Variants of a minibinder against a Hoylesella saccharolytica DUF4476 protein

The surface this binder covers has two parts: a hydrophobic helix near the target's N-terminus, and an exposed β-strand edge with neighbouring loops. The target is a DUF4476 domain-containing protein from Hoylesella saccharolytica, and the binder is a 73-residue minibinder. All structures and outcomes here are computed, and none is measured.

Target sequence: MRKMMFLLAVSGLLFANCDGCRQCVDVVKMDSVKLWYGAGMIMPKERHTWVVYSDGRVKEYIEKTMRLMDEPDSTRVRIPDKAKQEEMSSLVKKLFVDRSQPDLLSAVHKQYATDFPSLEVRVYSGPRTVMYSYYMGCLDAVYSPPFKRLKELMSEDKK

Starting binder: GEELRRRIEAAWAEHPDDVTRFILDARADLKANPTLESVSLDIGALHVELFKRDGHIFITFSVDGESLEFLLQ

Structure prediction before any mutation:
Amino acid sequence: MRKMMFLLAVSGLLFANCDGCRQCVDVVKMDSVKLWYGAGMIMPKERHTWVVYSDGRVKEYIEKTMRLMDEPDSTRVRIPDKAKQEEMSSLVKKLFVDRSQPDLLSAVHKQYATDFPSLEVRVYSGPRTVMYSYYMGCLDAVYSPPFKRLKELMSEDKK
Amino acid sequence: GEELRRRIEAAWAEHPDDVTRFILDARADLKANPTLESVSLDIGALHVELFKRDGHIFITFSVDGESLEFLLQ
Repeated sequence: MRKMMFLLAVSGLLFANCDGCRQCVDVVKMDSVKLWYGAGMIMPKERHTWVVYSDGRVKEYIEKTMRLMDEPDSTRVRIPDKAKQEEMSSLVKKLFVDRSQPDLLSAVHKQYATDFPSLEVRVYSGPRTVMYSYYMGCLDAVYSPPFKRLKELMSEDKK
Repeated sequence: GEELRRRIEAAWAEHPDDVTRFILDARADLKANPTLESVSLDIGALHVELFKRDGHIFITFSVDGESLEFLLQ
């Protein structure tokens, strides 16, 4: 009985046709957004994770991607200057929280390269988490100016 | 297995309308937005995640870090 009830509930969801999704109607207040690149062909020595908080604070966490079994945690935290924090926070909110600026201008998928990293963006809003993924090997993708600017800001001072 | 399914069903039953509404809204969002990869909800003991894989939408239900996965479409 319980197995049948569970399967019926999931099956019912498969056949439900809901047109109630308007992107701006279901926006939940953001707590934080995490941005990072996943591994591509080469594992970078350090992984950089950017965290943008609802109040506009920004932190960059930097950790080694490979550690010996008993090597201590070497995570470093960097705080961008105030102007960079304000710009990054504004871009992140427009692109991923309220979605008032588009991230992708063209969804053309004719030119793909393999083994590139993906930019992953996770939006945390109370009990809800949303993740966007942008494969960098899609060579004919056309990204919006605010998205490109955000990528530029994430790449400053890396080296 | 069977014990995990019972725990998931019990957790779902604590919040049936909220879980159902979430699944329907998340599926619609995933269909409409090509860069959206996953959407998840924590509610009570239940973690529900819808995600894209190999051109399909999957759903997982998790309790205490143990999960069941289903093809949704």

At the start, binder residues 35 to 42, mostly its first strand, pair through backbone hydrogen bonds with target Pro127, Thr129, Met131 and Ser133. The binder's helices and later strands lie against target Phe6, Val10, Leu13 and Leu14. Each variant is built on and compared with the template, the best design so far. Residues belong to the binder unless marked as the target's.

Note on Glu37Gln: predicted binding goes up. Both residues on this first-strand position make a backbone hydrogen bond with target Met131 and rest against target Met131 and Ser133, so the contacts do not explain the gain. A neutral amide may be easier than a carboxylate to shield from water beside methionine. This variant becomes the template.

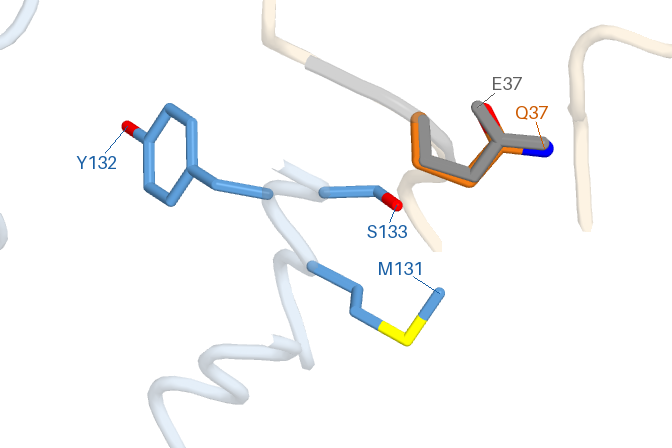
Glu37Gln beside target Met131, Tyr132 and Ser133, with the old side chain gray, the new one orange and target residues blue. Throughout, dashed lines are the polar contacts of just the one model drawn; the text follows the consensus of the predictions, so the two can differ.

The binder bearing Ile8Val is predicted to stick to the target about as well as the template. Valine, one carbon smaller, still reaches target Phe6 from the first helix, so the extra carbon seems dispensable. The template keeps Ile8.

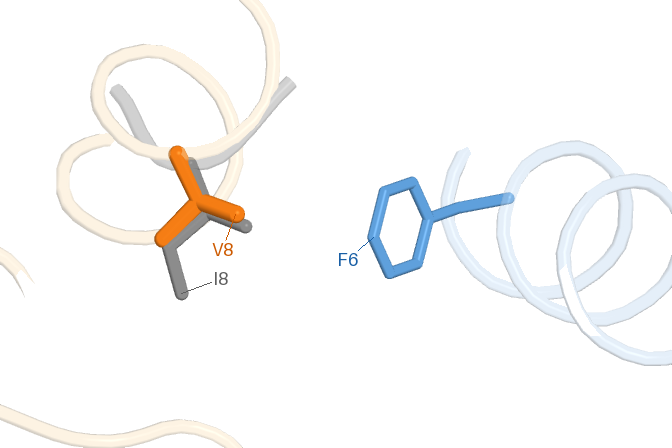
Ile8Val beside target Phe6.

Carrying Thr35Asp, the binder is expected to bind far worse than the template. Thr35, in the loop before the first strand, hydrogen bonds to target Asp103. Aspartate retains the backbone bond with target Ser133 and the packing on target Tyr134, but sets a negative charge near target Asp103. Repulsion is the likely cause, and Thr35 stays.

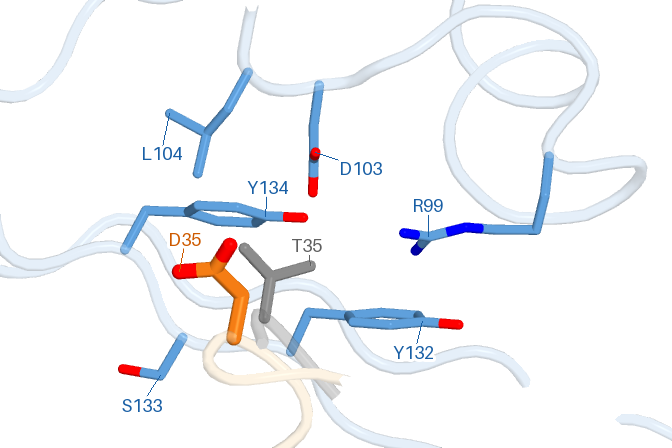
Thr35Asp with target Asp103, Ser133 and Tyr134.

According to the structural model, Ile8Tyr+Thr20Gly+Leu41His decreases binding to the target. Tyr8 loses the contact with target Phe6, while position 20 in the second helix only grazes target Leu13 either way. Leu41 lies on target Pro127 and Arg128; histidine keeps the proline and hydrogen bonds to its backbone, but leaves the arginine, which Phe22 now meets. Lost packing or a helix loosened by glycine could be responsible. The variant is dropped.

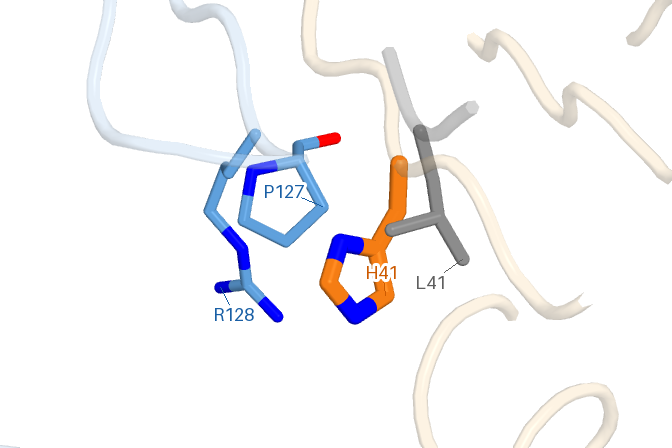
Leu41His beside target Pro127 and Arg128.

When Phe70Tyr is introduced into the template, predicted binding holds steady. Either ring on the fourth strand lies against target Phe6, and the hydroxyl adds no evident interaction. Phe70 remains.

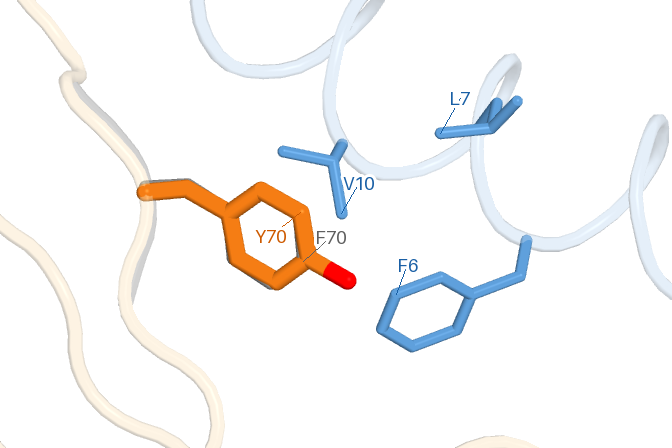
Phe70Tyr with target Phe6, Leu7 and Val10.

If I had to sum up the prediction for Asp29Asn+Leu41Tyr+Phe61Tyr in a word, it'd be worse. In the second helix, Asp29 rests on target Cys24, whereas asparagine only brushes nearby residues. Tyr41 keeps leucine's partners, and Val39 gains target Val130. On the third strand, Tyr61 holds target Phe6 but loses target Val10, perhaps because a hydroxyl suits that nonpolar patch poorly. The effects cannot be separated, and none of the replacements is kept.

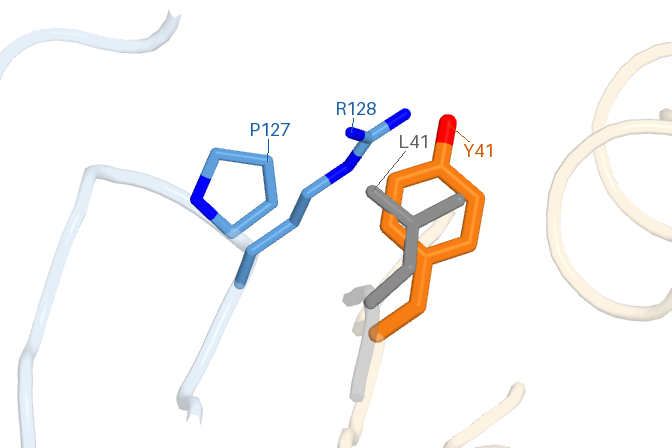
Leu41Tyr beside target Pro127 and Arg128.

Note on Arg27Trp+Thr35His+Leu36Ser: predicted binding goes down sharply. Trp27 meets target Leu14, as arginine does in the template. His35 gives up the bond to target Asp103, touching target Leu104 and adding a hydrogen bond to the backbone of target Ser133, while Gln37 loses its packing on that serine. Ser36 still touches target Tyr132, but offers the ring much less nonpolar surface than leucine, one plausible contributor. The template stands.

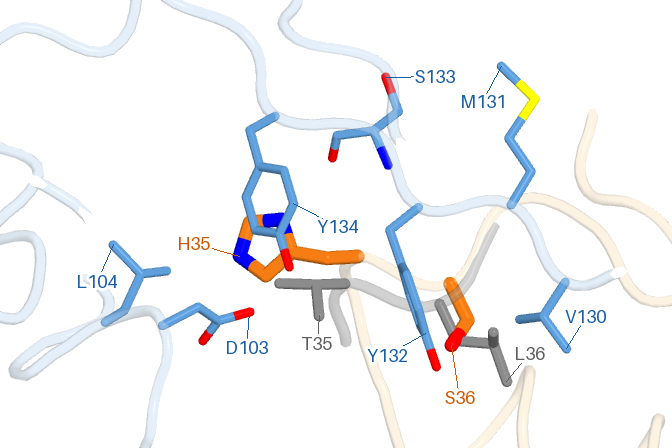
Thr35His+Leu36Ser with target Asp103, Leu104, Tyr132, Ser133 and Tyr134.

The binder bearing Thr35Ile is modelled to stick about as well as the template. Isoleucine cannot hydrogen bond to target Asp103, but it keeps the backbone pairing and nestles against target Tyr132 as well as Tyr134. Nonpolar packing apparently can stand in for the polar bond, which supports repulsion as the trouble with aspartate. Thr35 stays for now.

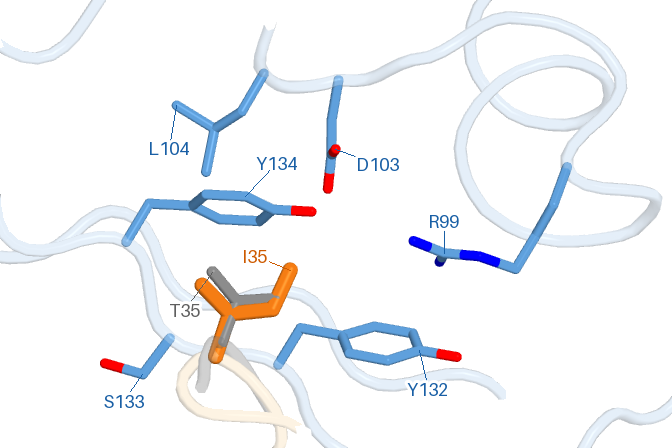
Thr35Ile with target Asp103, Tyr132 and Tyr134.

Carrying Asp42Glu, the binder is expected to bind like the template. The backbone bond with target Pro127 persists, and the longer side chain adds some packing there without evident benefit. This suggests that the main chain does the work at this position. Asp42 is retained.

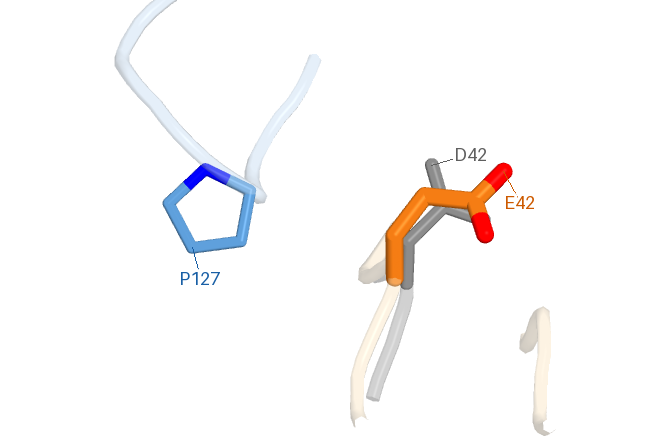
Asp42Glu beside target Pro127.

According to the structural model, Glu2Asp+Leu41Ala+Asp42Glu weakens binding. Position 2 has no lasting target contact in either form, and Glu42, neutral by itself, keeps its backbone bond. Suspicion therefore falls on Ala41, whose methyl group hardly reaches target Pro127 and Arg128. A new contact between Val39 and target Val130 does not make up the difference, and the variant is set aside.

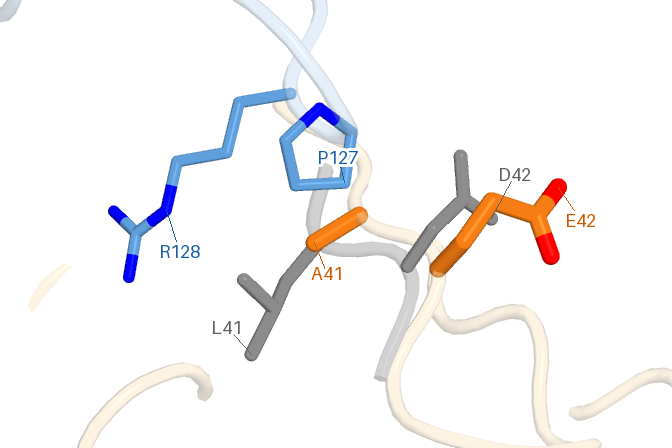
Leu41Ala+Asp42Glu beside target Pro127 and Arg128.

When Trp12Phe+Thr35Ile+Ser38Pro is introduced into the template, predicted binding stays about level, although the pose shifts. Phe12 loses tryptophan's contacts with target Phe6 and Val10. The strand pairing slides: position 35 bonds to the backbone of target Tyr135 instead of Ser133, and position 38 to target Ser133 instead of Met131, while Gln37 lets go. Ile35 settles among target Leu104, Tyr134, Cys138 and Tyr143, and the second helix gains contacts, which may offset the losses. Proline's missing backbone NH could prompt the slide, but no variant isolates it. The template is unchanged.

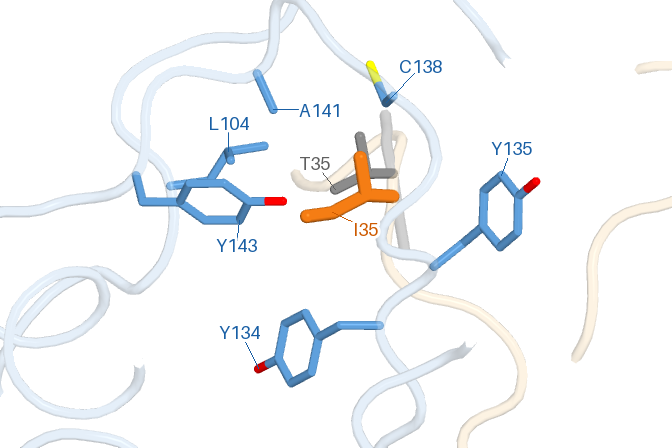
Thr35Ile with target Leu104, Tyr134, Tyr135, Cys138 and Tyr143, the old binder laid onto the new pose.

In a word, the prediction for Glu2Gln+Leu36Phe+Leu41Val is neutral. Position 2 stays off the interface. Phe36 extends from target Tyr132 to target Arg99 and Val130, and Val41 keeps both of leucine's partners. Asn33 also gains a hydrogen bond to target Arg99. Nonpolar replacements seem tolerable at these strand positions, at least together, but none is adopted.

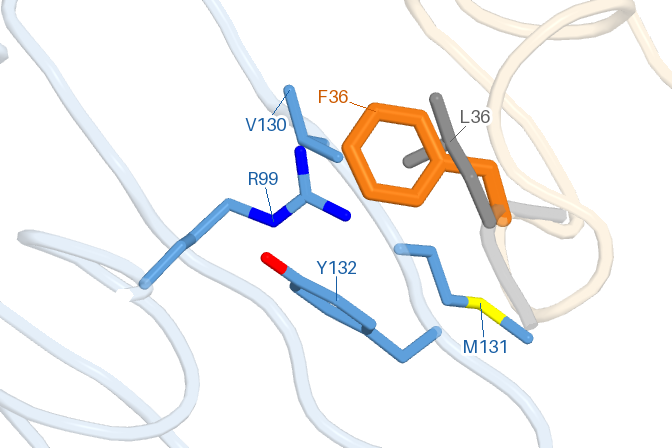
Leu36Phe with target Arg99, Val130 and Tyr132.

Note on Arg6Gln+Leu36Asn+Ser40Lys: predicted binding falls steeply. The model cannot place this binder reliably, so only the old contacts offer clues. Arg6 has no steady partner, Leu36 covers target Tyr132, and Ser40 pairs with the backbone of target Thr129. A polar residue at 36 or a long, charged one at 40 might upset the paired strand. The variant is dropped.

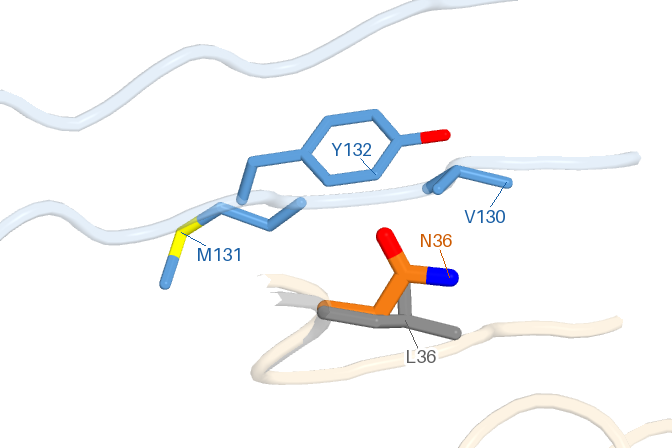
Leu36Asn with target Val130, Met131 and Tyr132, the variant laid onto the earlier design's pose.

The binder bearing Arg6Tyr+Phe22Asn+Thr35Arg is predicted to stick far worse than the template, and its placement is uncertain. In the template, Arg6 is off the interface and Phe22 only skims target Arg128. Arginine at 35 might be expected to suit target Asp103, but its bulk may fit poorly, or losing Phe22 may disturb the binder's fold. The cause stays open, and nothing is carried forward.

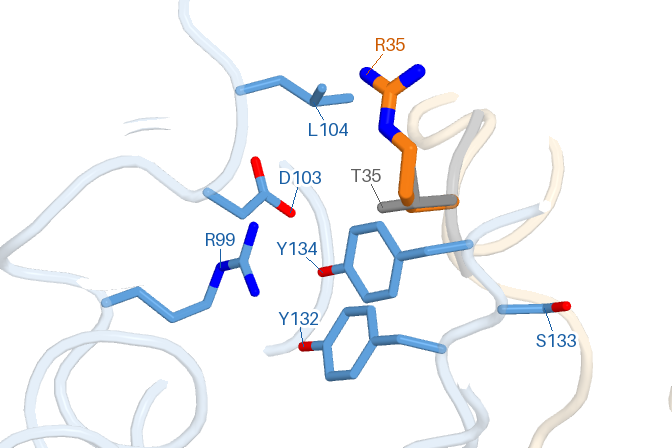
Thr35Arg with target Arg99, Asp103 and Tyr134.

Carrying Leu24Ile+Leu36Tyr+Ser40Leu, the binder is expected to bind much worse than the template. The original residues meet target Leu13, Tyr132 and Thr129 respectively, and no trustworthy pose shows what their successors do. This is another enlargement of Ser40 accompanied by a change at 36, so neither can be singled out. The template stands.

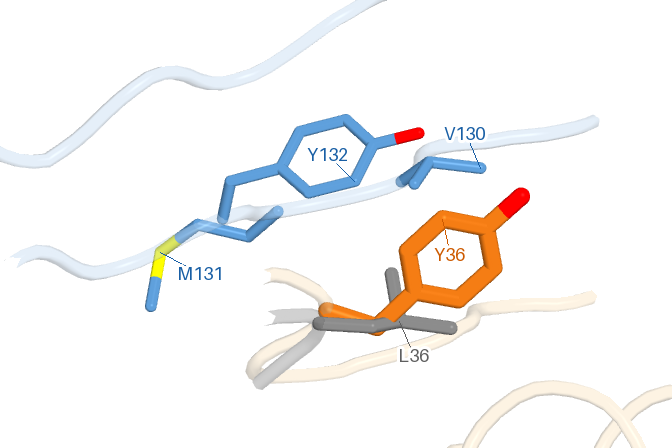
Leu36Tyr with target Val130, Met131 and Tyr132, the variant laid onto the earlier design's pose.

According to the structural model, Glu9His+Leu36Phe+Leu41Ala greatly decreases binding, leaving no dependable pose. Glu9 in the first helix normally rests on target Phe6. Phe36 has appeared in a neutral variant and Ala41 in a weaker one, so thinner packing on target Pro127 and Arg128 may contribute, possibly compounded by His9. The variant is discarded.

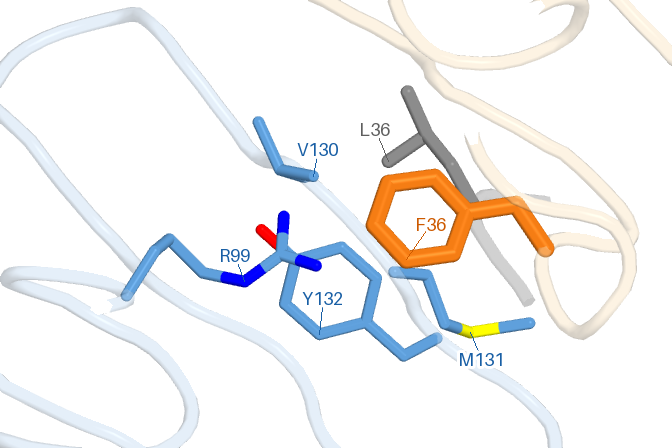
Leu36Phe with target Arg99, Val130 and Tyr132.

When Asp42Pro is introduced into the template, predicted binding declines sharply. Proline touches target Pro127, but the backbone hydrogen bond to it disappears, and a new bond from Arg27 to target Asn17 does not compensate. Since glutamate is tolerated here, proline's missing NH and constrained backbone are the likely problem. Asp42 stays.

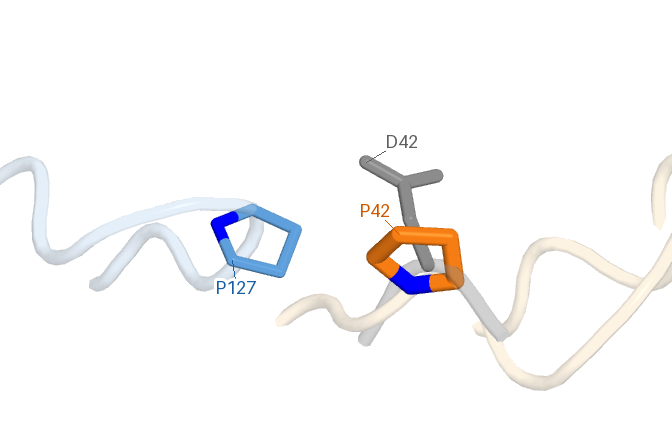
Asp42Pro beside target Pro127.

If I had to sum up the prediction for Asp18Ala+Thr35Val+Val39Ile in a word, it'd be better. Position 18 in the second helix has no steady target contact before or after, and position 39 only brushes target Thr129 and Val130. Valine, shaped like threonine, keeps the backbone bond with target Ser133 and the packing on target Tyr134, while giving up target Asp103. The contacts do not account for the gain, and no replacement can claim it alone. All three enter the template.

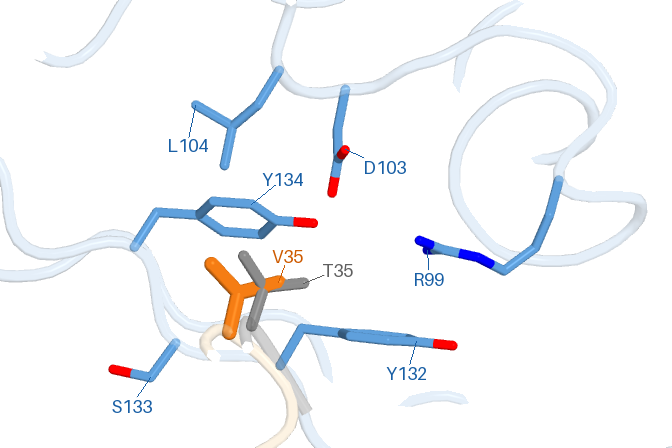
Thr35Val with target Asp103, Ser133 and Tyr134.

Note on Glu9Asp: predicted binding stays put. The shorter side chain nearly loses target Phe6, while Phe70 picks up target Leu7. The Glu9 contact seems minor or easily offset, and the template keeps glutamate.

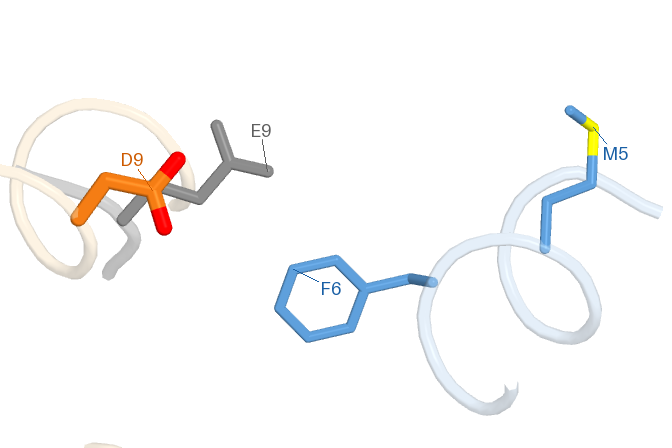
Glu9Asp beside target Met5 and Phe6.

The best design overall carries Asp18Ala+Thr35Val+Glu37Gln+Val39Ile. It is predicted to bind far better than the starting binder, with a confidently modelled interface.

Final binder: GEELRRRIEAAWAEHPDAVTRFILDARADLKANPVLQSISLDIGALHVELFKRDGHIFITFSVDGESLEFLLQ

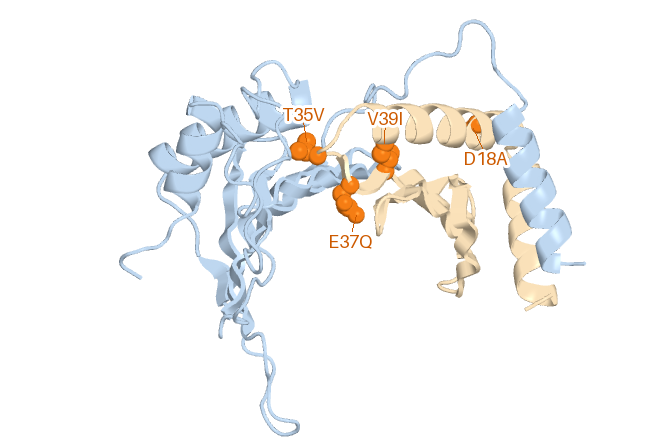
The final complex, target pale blue and binder pale orange, with side chains that differ from the start as orange spheres.

For this target, the predictions favor a binder strand that pairs with the backbone of target Pro127 through Ser133, using positions 35, 37, 38, 40 and 42. Position 35 suits an uncharged, β-branched residue against target Tyr134, and glutamine is preferred to glutamate at 37. With evidence only from combined replacements, the predictions also favor leucine or phenylalanine at 36 over target Tyr132, leucine or valine at 41 over target Pro127 and Arg128, and keeping the small Ser40. The target's helix is covered by the nonpolar Ile8, Trp12, Ile23, Leu24, Phe61, Phe70 and Leu72, with valine acceptable at 8 and tyrosine at 70. The clearest things to avoid are a negative charge at 35, beside target Asp103, and proline at 42. Small or polar residues at 36 and 41 also look unfavorable, though less certainly.